Q: The target is competence protein ComGF from Facklamia, with this sequence: MNKNRLENHKWQTKLNEALIYQVVFEDEVAFFQLNEENFLEKAQQNLKPTSLEVSDLLTEHKEQLNFTARYHIEGNHINLIQSIHTAKQYEISFEGPKVTLISADGSEIVLERVKR

The starting nanobody, numbered sequentially along its chain, is: QVQLVESGGGLVQPGGSLRLSCVDSRSINDNNILNWYRQAPGKERELVAALLIYGFELYADSVKGRFTISRDNAKNTVYLQMRDLKPEDTAVYYCNLADFDGLTRSPWGQGTQVTVSS

Backbone model:
Amino acid sequence: MNKNRLENHKWQTKLNEALIYQVVFEDEVAFFQLNEENFLEKAQQNLKPTSLEVSDLLTEHKEQLNFTARYHIEGNHINLIQSIHTAKQYEISFEGPKVTLISADGSEIVLERVKR
Amino acid sequence: QVQLVESGGGLVQPGGSLRLSCVDSRSINDNNILNWYRQAPGKERELVAALLIYGFELYADSVKGRFTISRDNAKNTVYLQMRDLKPEDTAVYYCNLADFDGLTRSPWGQGTQVTVSS
């Protein structure tokens, strides 16, 4: 049930209004991809007329700005594994088009279902 | 457990200044995204200022030039310096930390009330 609900939709999560990620769960891999156009728009509003610094950030750090993690879902829990040293378990909570992944330390990943 | 405590709010006259503080029980580092939000009665929470990775600062148009976000990692503290305050800045202010590497956000704290009134 929880597995199908996560895998059957595209999701969006954000760290703030400039850092918005599209998230897809497929074949035990979660893909987190930065919305680069949104990032440029928001960051450029706050920089000098040249936007080379923001564009250089995206170009220079592209591999670091996008993430993958392995996932395993069992019952109401999901384990996300980004590396051999970064594995974390979350409790899955559904609220309509919203899913919240909540860790024991209280930090969370909030997923909003992408319309269309 | 992650806990954020906002402070520094209060009643101030238009044109006044306040400095908000946010203390996190965990360490703050350069991979943290630091956010200040505010919520006025009947409105949704809105981003006011953010300190992004690599030191980039982001401000809402309504506060540019008046508000400054900063941090002191040694004190695990995030600041929002507010100057030239206006009645429309009246709101509960919340800090929020995000971990860029894990794409997680801290839980919301209680917030601190800022009231700008004559």

A: All structures and binding effects discussed here are computed predictions, not measurements.

Q: Suppose only substitutions that improve binding are worth making. Does the nanobody's Y59N qualify?

A: It doesn't; predicted binding is flat. This CDR2 residue hydrogen-bonds to target N46 through its backbone, which asparagine does just as well as tyrosine. The starting design remains the template, the best design so far, on which each round builds.

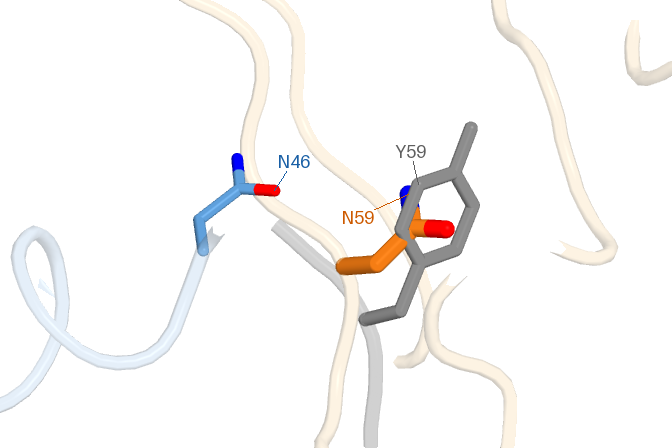
Y59N beside target N46, with the old side chain gray, the new one orange and target residues blue. These views use one predicted model apiece and draw its polar contacts as dashes; the text goes by what most predictions agree on, which may be fewer bonds.

Q: What would you expect F100L, in CDR3, to do to binding strength?

A: Probably nothing. Phenylalanine rests against target L65 and F67, while the smaller leucine only grazes L15, Y21 and F67. The ring's contacts seem dispensable, and the template is unchanged.

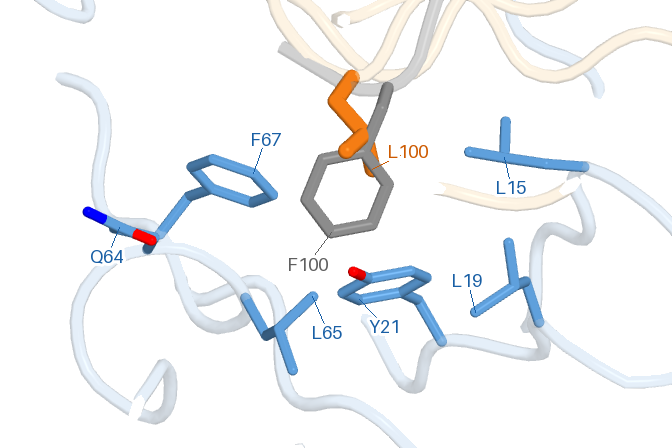
F100L among target L15, Y21, L65 and F67.

Q: Will the target be bound less tightly after L52F, L58F and G102S together?

A: No, more tightly, the predictions say. In CDR2, leucine 52 contacts target F39, and phenylalanine adds N16, A18, L19 and L47. At 58, the ring keeps target N46 and also reaches L47. Serine 102 in CDR3, like glycine, sits only lightly against the target. Broader hydrophobic coverage may explain the gain, though no substitution can be credited alone. All three enter the template.

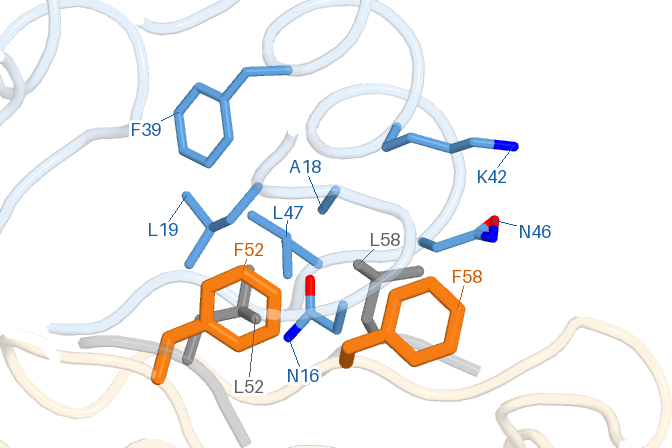
L52F and L58F near target A18, L19, F39, N46 and L47.

Q: Would N35G, F52I, Y54N and F56Y be worth keeping as a set?

A: No, predicted binding declines sharply. No reliable pose emerges, so only the old contacts are known. In CDR1, N35 hydrogen-bonds to target N16 and the L15 backbone, which takes a side chain glycine lacks. The three CDR2 rings cover a largely greasy surface including target F39, L47 and L57, and two of them give way to smaller residues. Any of these losses could matter, and the set is dropped.

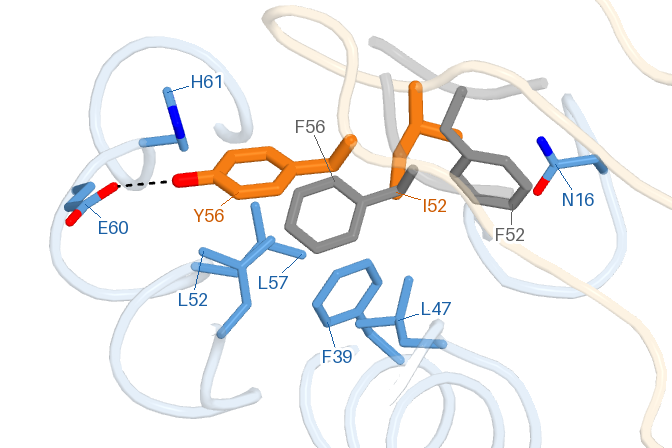
F56Y and F52I near target F39, L47, L52 and L57.

Q: How would L103M change the interaction?

A: It is predicted to strengthen it. Both side chains at this CDR3 position nestle among target L15, Y21, F32 and F67. Since the partners are the same, the likely explanation is fit: methionine is unbranched and flexible, and its sulfur sits well against aromatic rings. M103 joins the template.

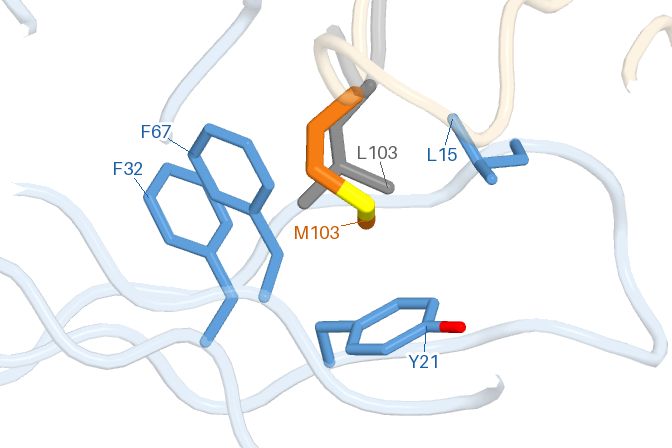
L103M among target L15, Y21, F32 and F67.

Q: What would you anticipate from F52L, Y54H, F100L and S102T?

A: A predicted improvement. In CDR2, leucine 52 only skims the surface phenylalanine covered. Histidine 54 keeps tyrosine's contacts with target L57 and H61 and its hydrogen bond to Q64, but loses the bond to H61. In CDR3, leucine 100 retains target L15 while releasing Q64 and L65, and threonine 102 stays peripheral.

The substituted residues thus hold less of the target, but binder N31 gains a hydrogen bond to target Q64, and binder I53 settles against L57 and Q64. Smaller side chains may let their neighbors seat better. All four are carried forward.

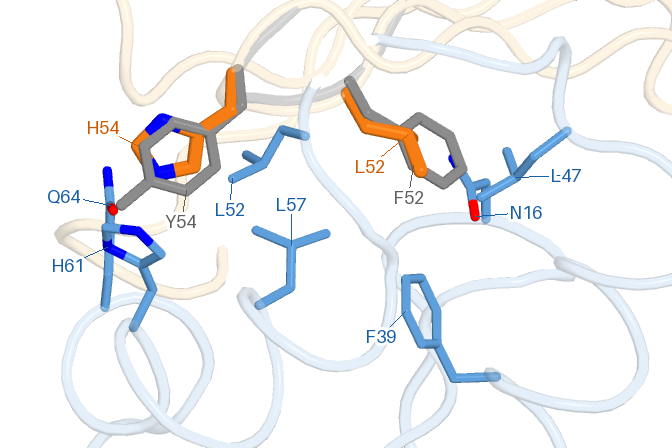
Y54H and F52L near target F39, L47, L57, H61 and Q64.

Q: Does going back with T102S qualify as an improvement?

A: It doesn't; computed binding is level. Threonine brushes target F67, K88, Y90 and I109, and serine brushes all but K88. The methyl group appears to add little, and T102 stays.

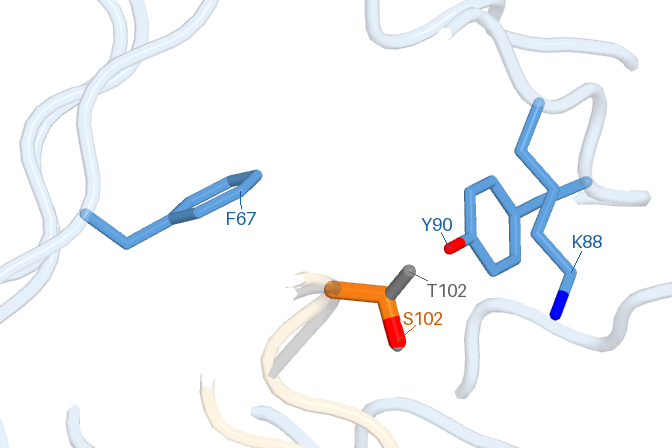
T102S near target F67, K88 and Y90.

Q: What should F58R do to binding?

A: Probably weaken it greatly. Phenylalanine lies against target A18, N46 and L47, whereas arginine leaves them and hydrogen-bonds to the K42 backbone. Binder E57 and Y59 also lose their backbone pairing with target K48 and N46. A hydrophobic residue at 58 seems to hold this stretch of CDR2 in place, so F58 stays.

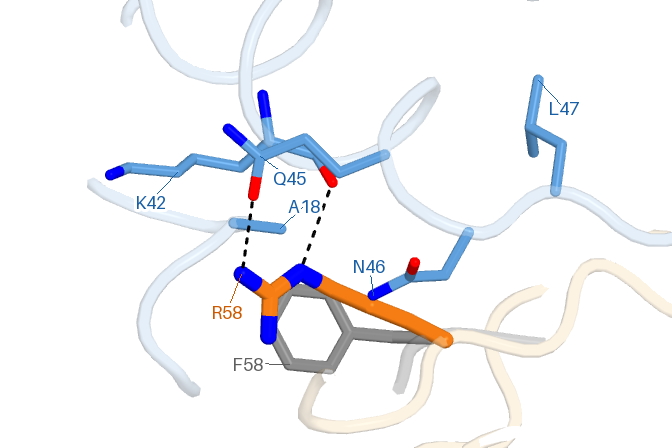
F58R near target A18, K42, N46 and L47.

Q: Will binding be looser after F56W?

A: No, it is modelled as about equally tight. Phenylalanine in this CDR2 spot touches target L47, T50, L52, E53, V54 and L57. The bulkier tryptophan contacts only L57 and H61. The shorter list of partners doesn't explain the even result, and the template keeps F56.

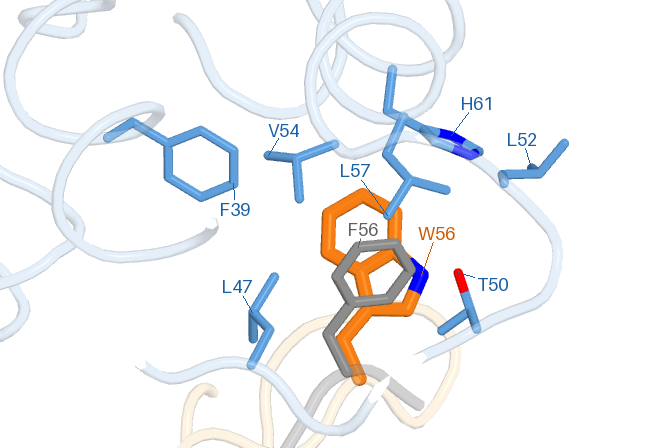
F56W near target L47, L52, L57 and H61.

Q: Are N35K, D101I and M103Y worth adopting together?

A: No, predicted binding falls steeply, and the variant has no dependable pose. Lysine replaces the short asparagine that bonds to target L15 and N16. Isoleucine replaces a CDR3 aspartate only loosely touching target F67 and Q82. Tyrosine brings a rigid, polar-tipped ring to methionine's pocket. Crowding at 35 or 103 is plausible but unproven, and none is kept.

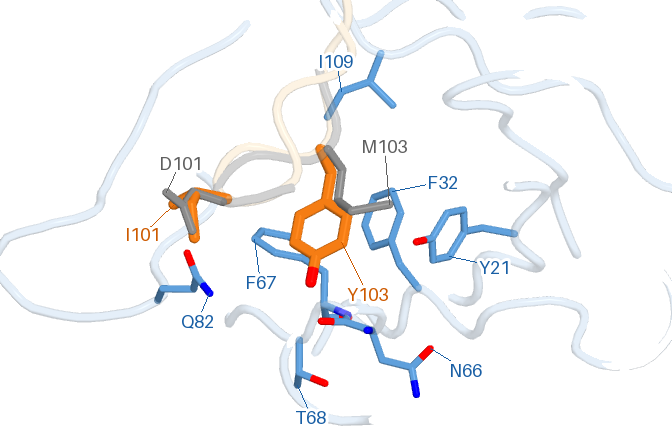
M103Y and D101I, laid onto the earlier design's pose, near target Y21, F32, F67 and Q82.

Q: How would F56L, F58M and R105K affect the interaction?

A: They likely wouldn't change it. Leucine 56 covers less than the ring but still reaches target L47, T50 and L57. Methionine 58 keeps target A18, N46 and L47 and adds K42. In CDR3, lysine 105 matches arginine, leaning on target L15 and pairing backbones with E108. Each preserves its position's general chemistry, and the template stands.

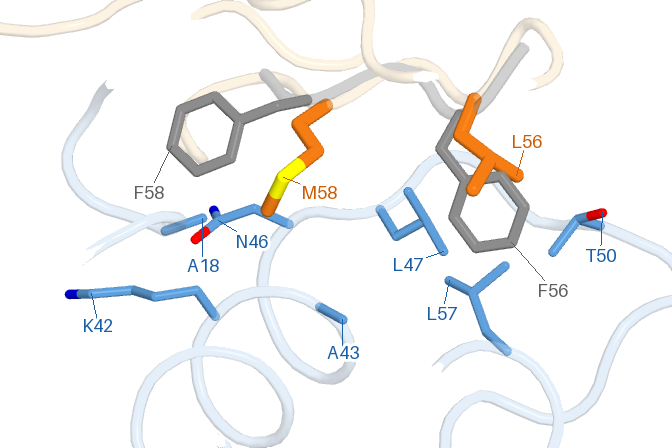
F56L and F58M near target A18, N46, L47, T50 and L57.

Q: What outcome do you anticipate for L52F, H54F, L100F and M103L?

A: A large predicted decline. Phenylalanine 52 presses on target L19 and F39, and phenylalanine 100 adds L65 and F67. But phenylalanine 54 cannot hydrogen-bond to target Q64, and leucine 103 loses Y21. Binder N31 and I53 also give up the contacts gained in round six. More aromatic bulk may keep the loops from seating, though the blame can't be divided. The set is discarded.

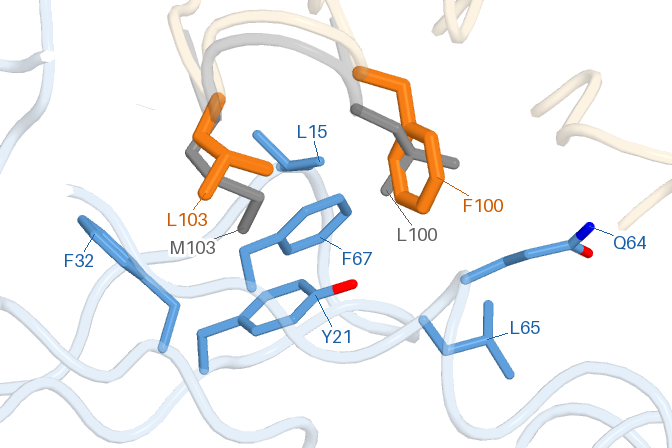
M103L and L100F among target L15, Y21, F32, L65 and F67.

Q: Do A50T, F58W and M103I qualify as a gain?

A: They don't; computed binding drops a long way. Threonine 50 in CDR2, like alanine, hardly reaches target N16. Isoleucine 103 meets the same partners as methionine, with a stiffer, branched shape. Tryptophan 58 trades target A18, N46 and L47 for K42, perhaps being too large for its niche, and framework Y37 loses its hydrogen bond to target E17. Position 58 is a suspect, but it isn't isolated, and the template is unchanged.

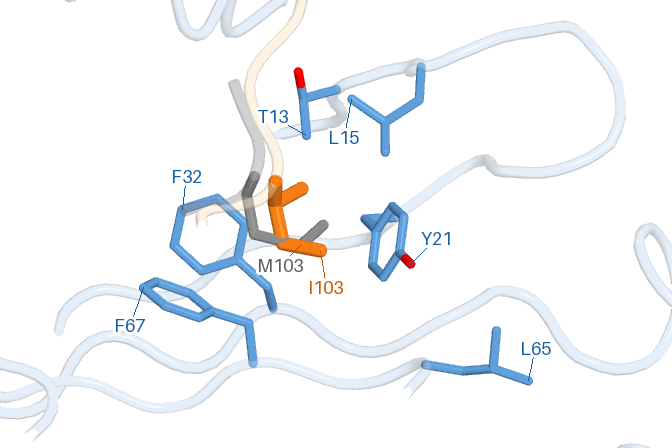
M103I among target L15, Y21, F32 and F67.

Q: What would you expect of F58V, L100V and M103L?

A: Probably much weaker binding. Valine 58 touches only target A43, apparently too short to replace the ring. Valine 100 keeps target L15 and leucine 103 keeps its pocket partners, but binder N31 loses its bond to target Q64. As with arginine and tryptophan, leaving the niche at 58 accompanies a large loss, although the other substitutions may contribute. None goes forward.

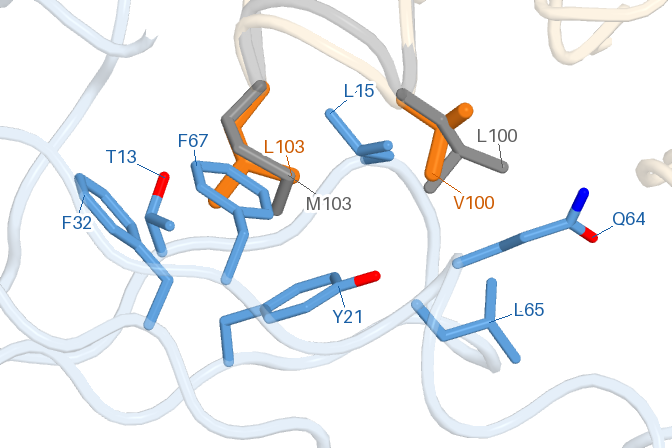
M103L and L100V near target L15, Y21, F32 and F67.

Q: Will the target be held less tightly after F56Y alone?

A: No, about equally tightly in the model. Tyrosine keeps target L47, L52 and L57 and hydrogen-bonds to the E53 backbone, perhaps offsetting lost contact with T50 and V54. This suggests F56Y was not the main trouble in round four, although the template then differed. F56 remains.

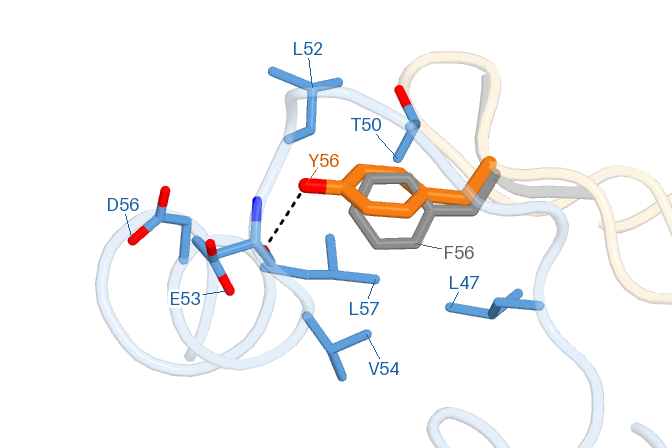
F56Y near target L47, L52, E53 and L57.

Q: Would T102L be worth keeping?

A: No, binding is predicted to decline. Leucine makes the same glancing contacts as threonine with target F67, K88, Y90 and I109, while binder L100 slips off target L15. The larger, greasier side chain may disturb CDR3 without finding a pocket of its own. T102 stays.

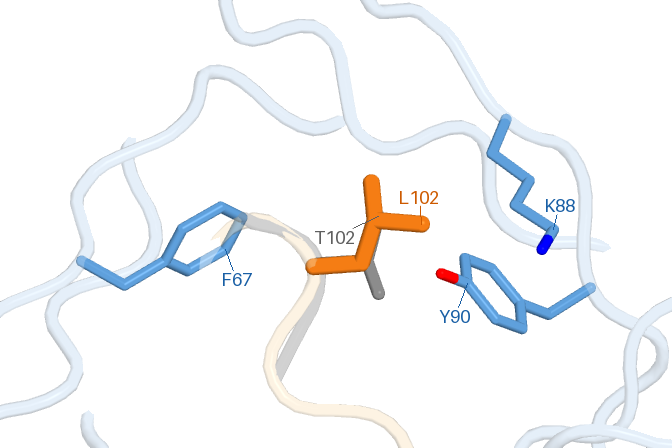
T102L near target F67, K88 and Y90.

Q: How would M103L by itself change the interaction?

A: It is expected to weaken it. Leucine still meets target L15, Y21, F32 and F67, while binder L100 shifts from target L15 to Q64 and L65. This mirrors round five and supports a better fit for methionine, which stays. It may also account for part of the losses in rounds twelve and fourteen.

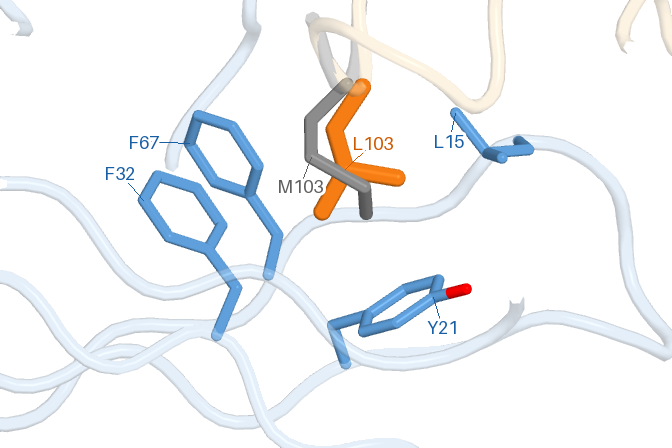
M103L among target L15, Y21, F32 and F67.

Q: What do you anticipate from Y59H, T104W and R105Q?

A: A steep predicted decline. In CDR3, threonine 104 fits against target Y90, S107, E108 and I109, but tryptophan retains only S107. Glutamine 105 preserves arginine's contacts and adds a hydrogen bond to the target's K14 backbone. Histidine 59 loses tyrosine's steady hold on target N46 and K48. Tryptophan may be too bulky and displace the binder, but the round cannot single it out. All three are dropped.

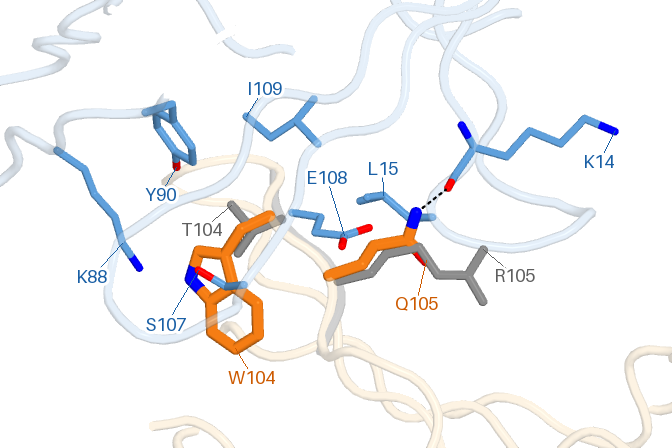
T104W and R105Q near target K14, L15, Y90, S107, E108 and I109.

Q: Does Y59V qualify as an improvement?

A: It doesn't; predicted binding holds steady. Valine preserves both the backbone hydrogen bonds to target N46 and the contact with K48. As with asparagine earlier, the main chain seems to do the work, so Y59 stays.

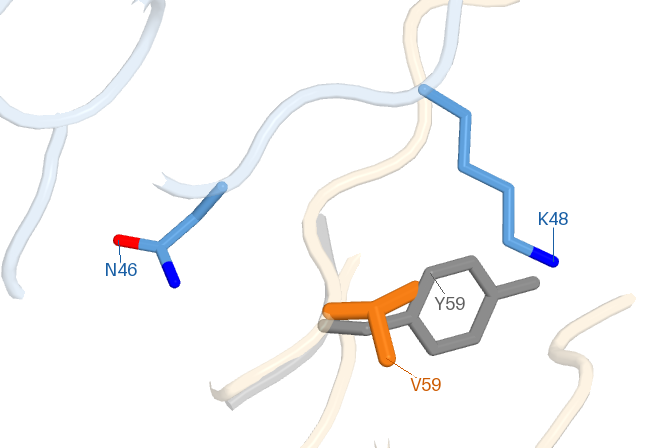
Y59V beside target N46 and K48.

Q: Which design comes out best overall?

A: The template from round six, predicted with a confident interface to bind far better than the start. It carries Y54H, L58F, F100L, G102T and L103M, with position 52 back at leucine. Its sequence is: QVQLVESGGGLVQPGGSLRLSCVDSRSINDNNILNWYRQAPGKERELVAALLIHGFEFYADSVKGRFTISRDNAKNTVYLQMRDLKPEDTAVYYCNLADLDTMTRSPWGQGTQVTVSS

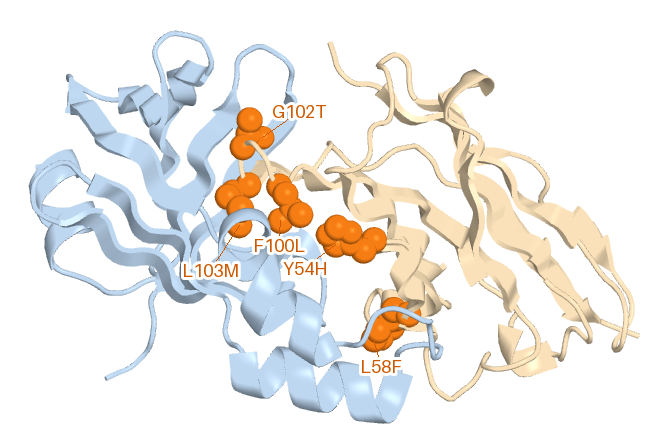
The final complex, with the target pale blue, the binder pale orange and side chains that differ from the start as orange spheres.

Q: What does this target want from a binder?

A: The predictions favor two hydrophobic anchors. One is methionine at binder 103, ahead of leucine, in the pocket of target L15, Y21, F32 and F67. The other is phenylalanine at binder 58, or possibly methionine, against target A18, N46 and L47. Arginine there is strongly disfavored, and tryptophan and valine appear only in much poorer combinations.

Around those anchors, the favored design pairs the backbones of binder 57, 59 and 105 with target K48, N46 and E108. It also makes hydrogen bonds from binder N35 to target L15 and N16, from binder Y37 to target E17, and from binder N31 and H54 to target Q64. Binder 102 does best small, as serine or threonine, and the compact T104 looks worth preserving, though it was never changed alone.

There is latitude at binder 56, which accepts several aromatic or hydrophobic side chains, and at 59, provided its backbone stays engaged. Leucine suffices at 52 and 100. The predictions argue against adding bulk for its own sake, and against giving up a snug hydrophobic contact for an isolated hydrogen bond.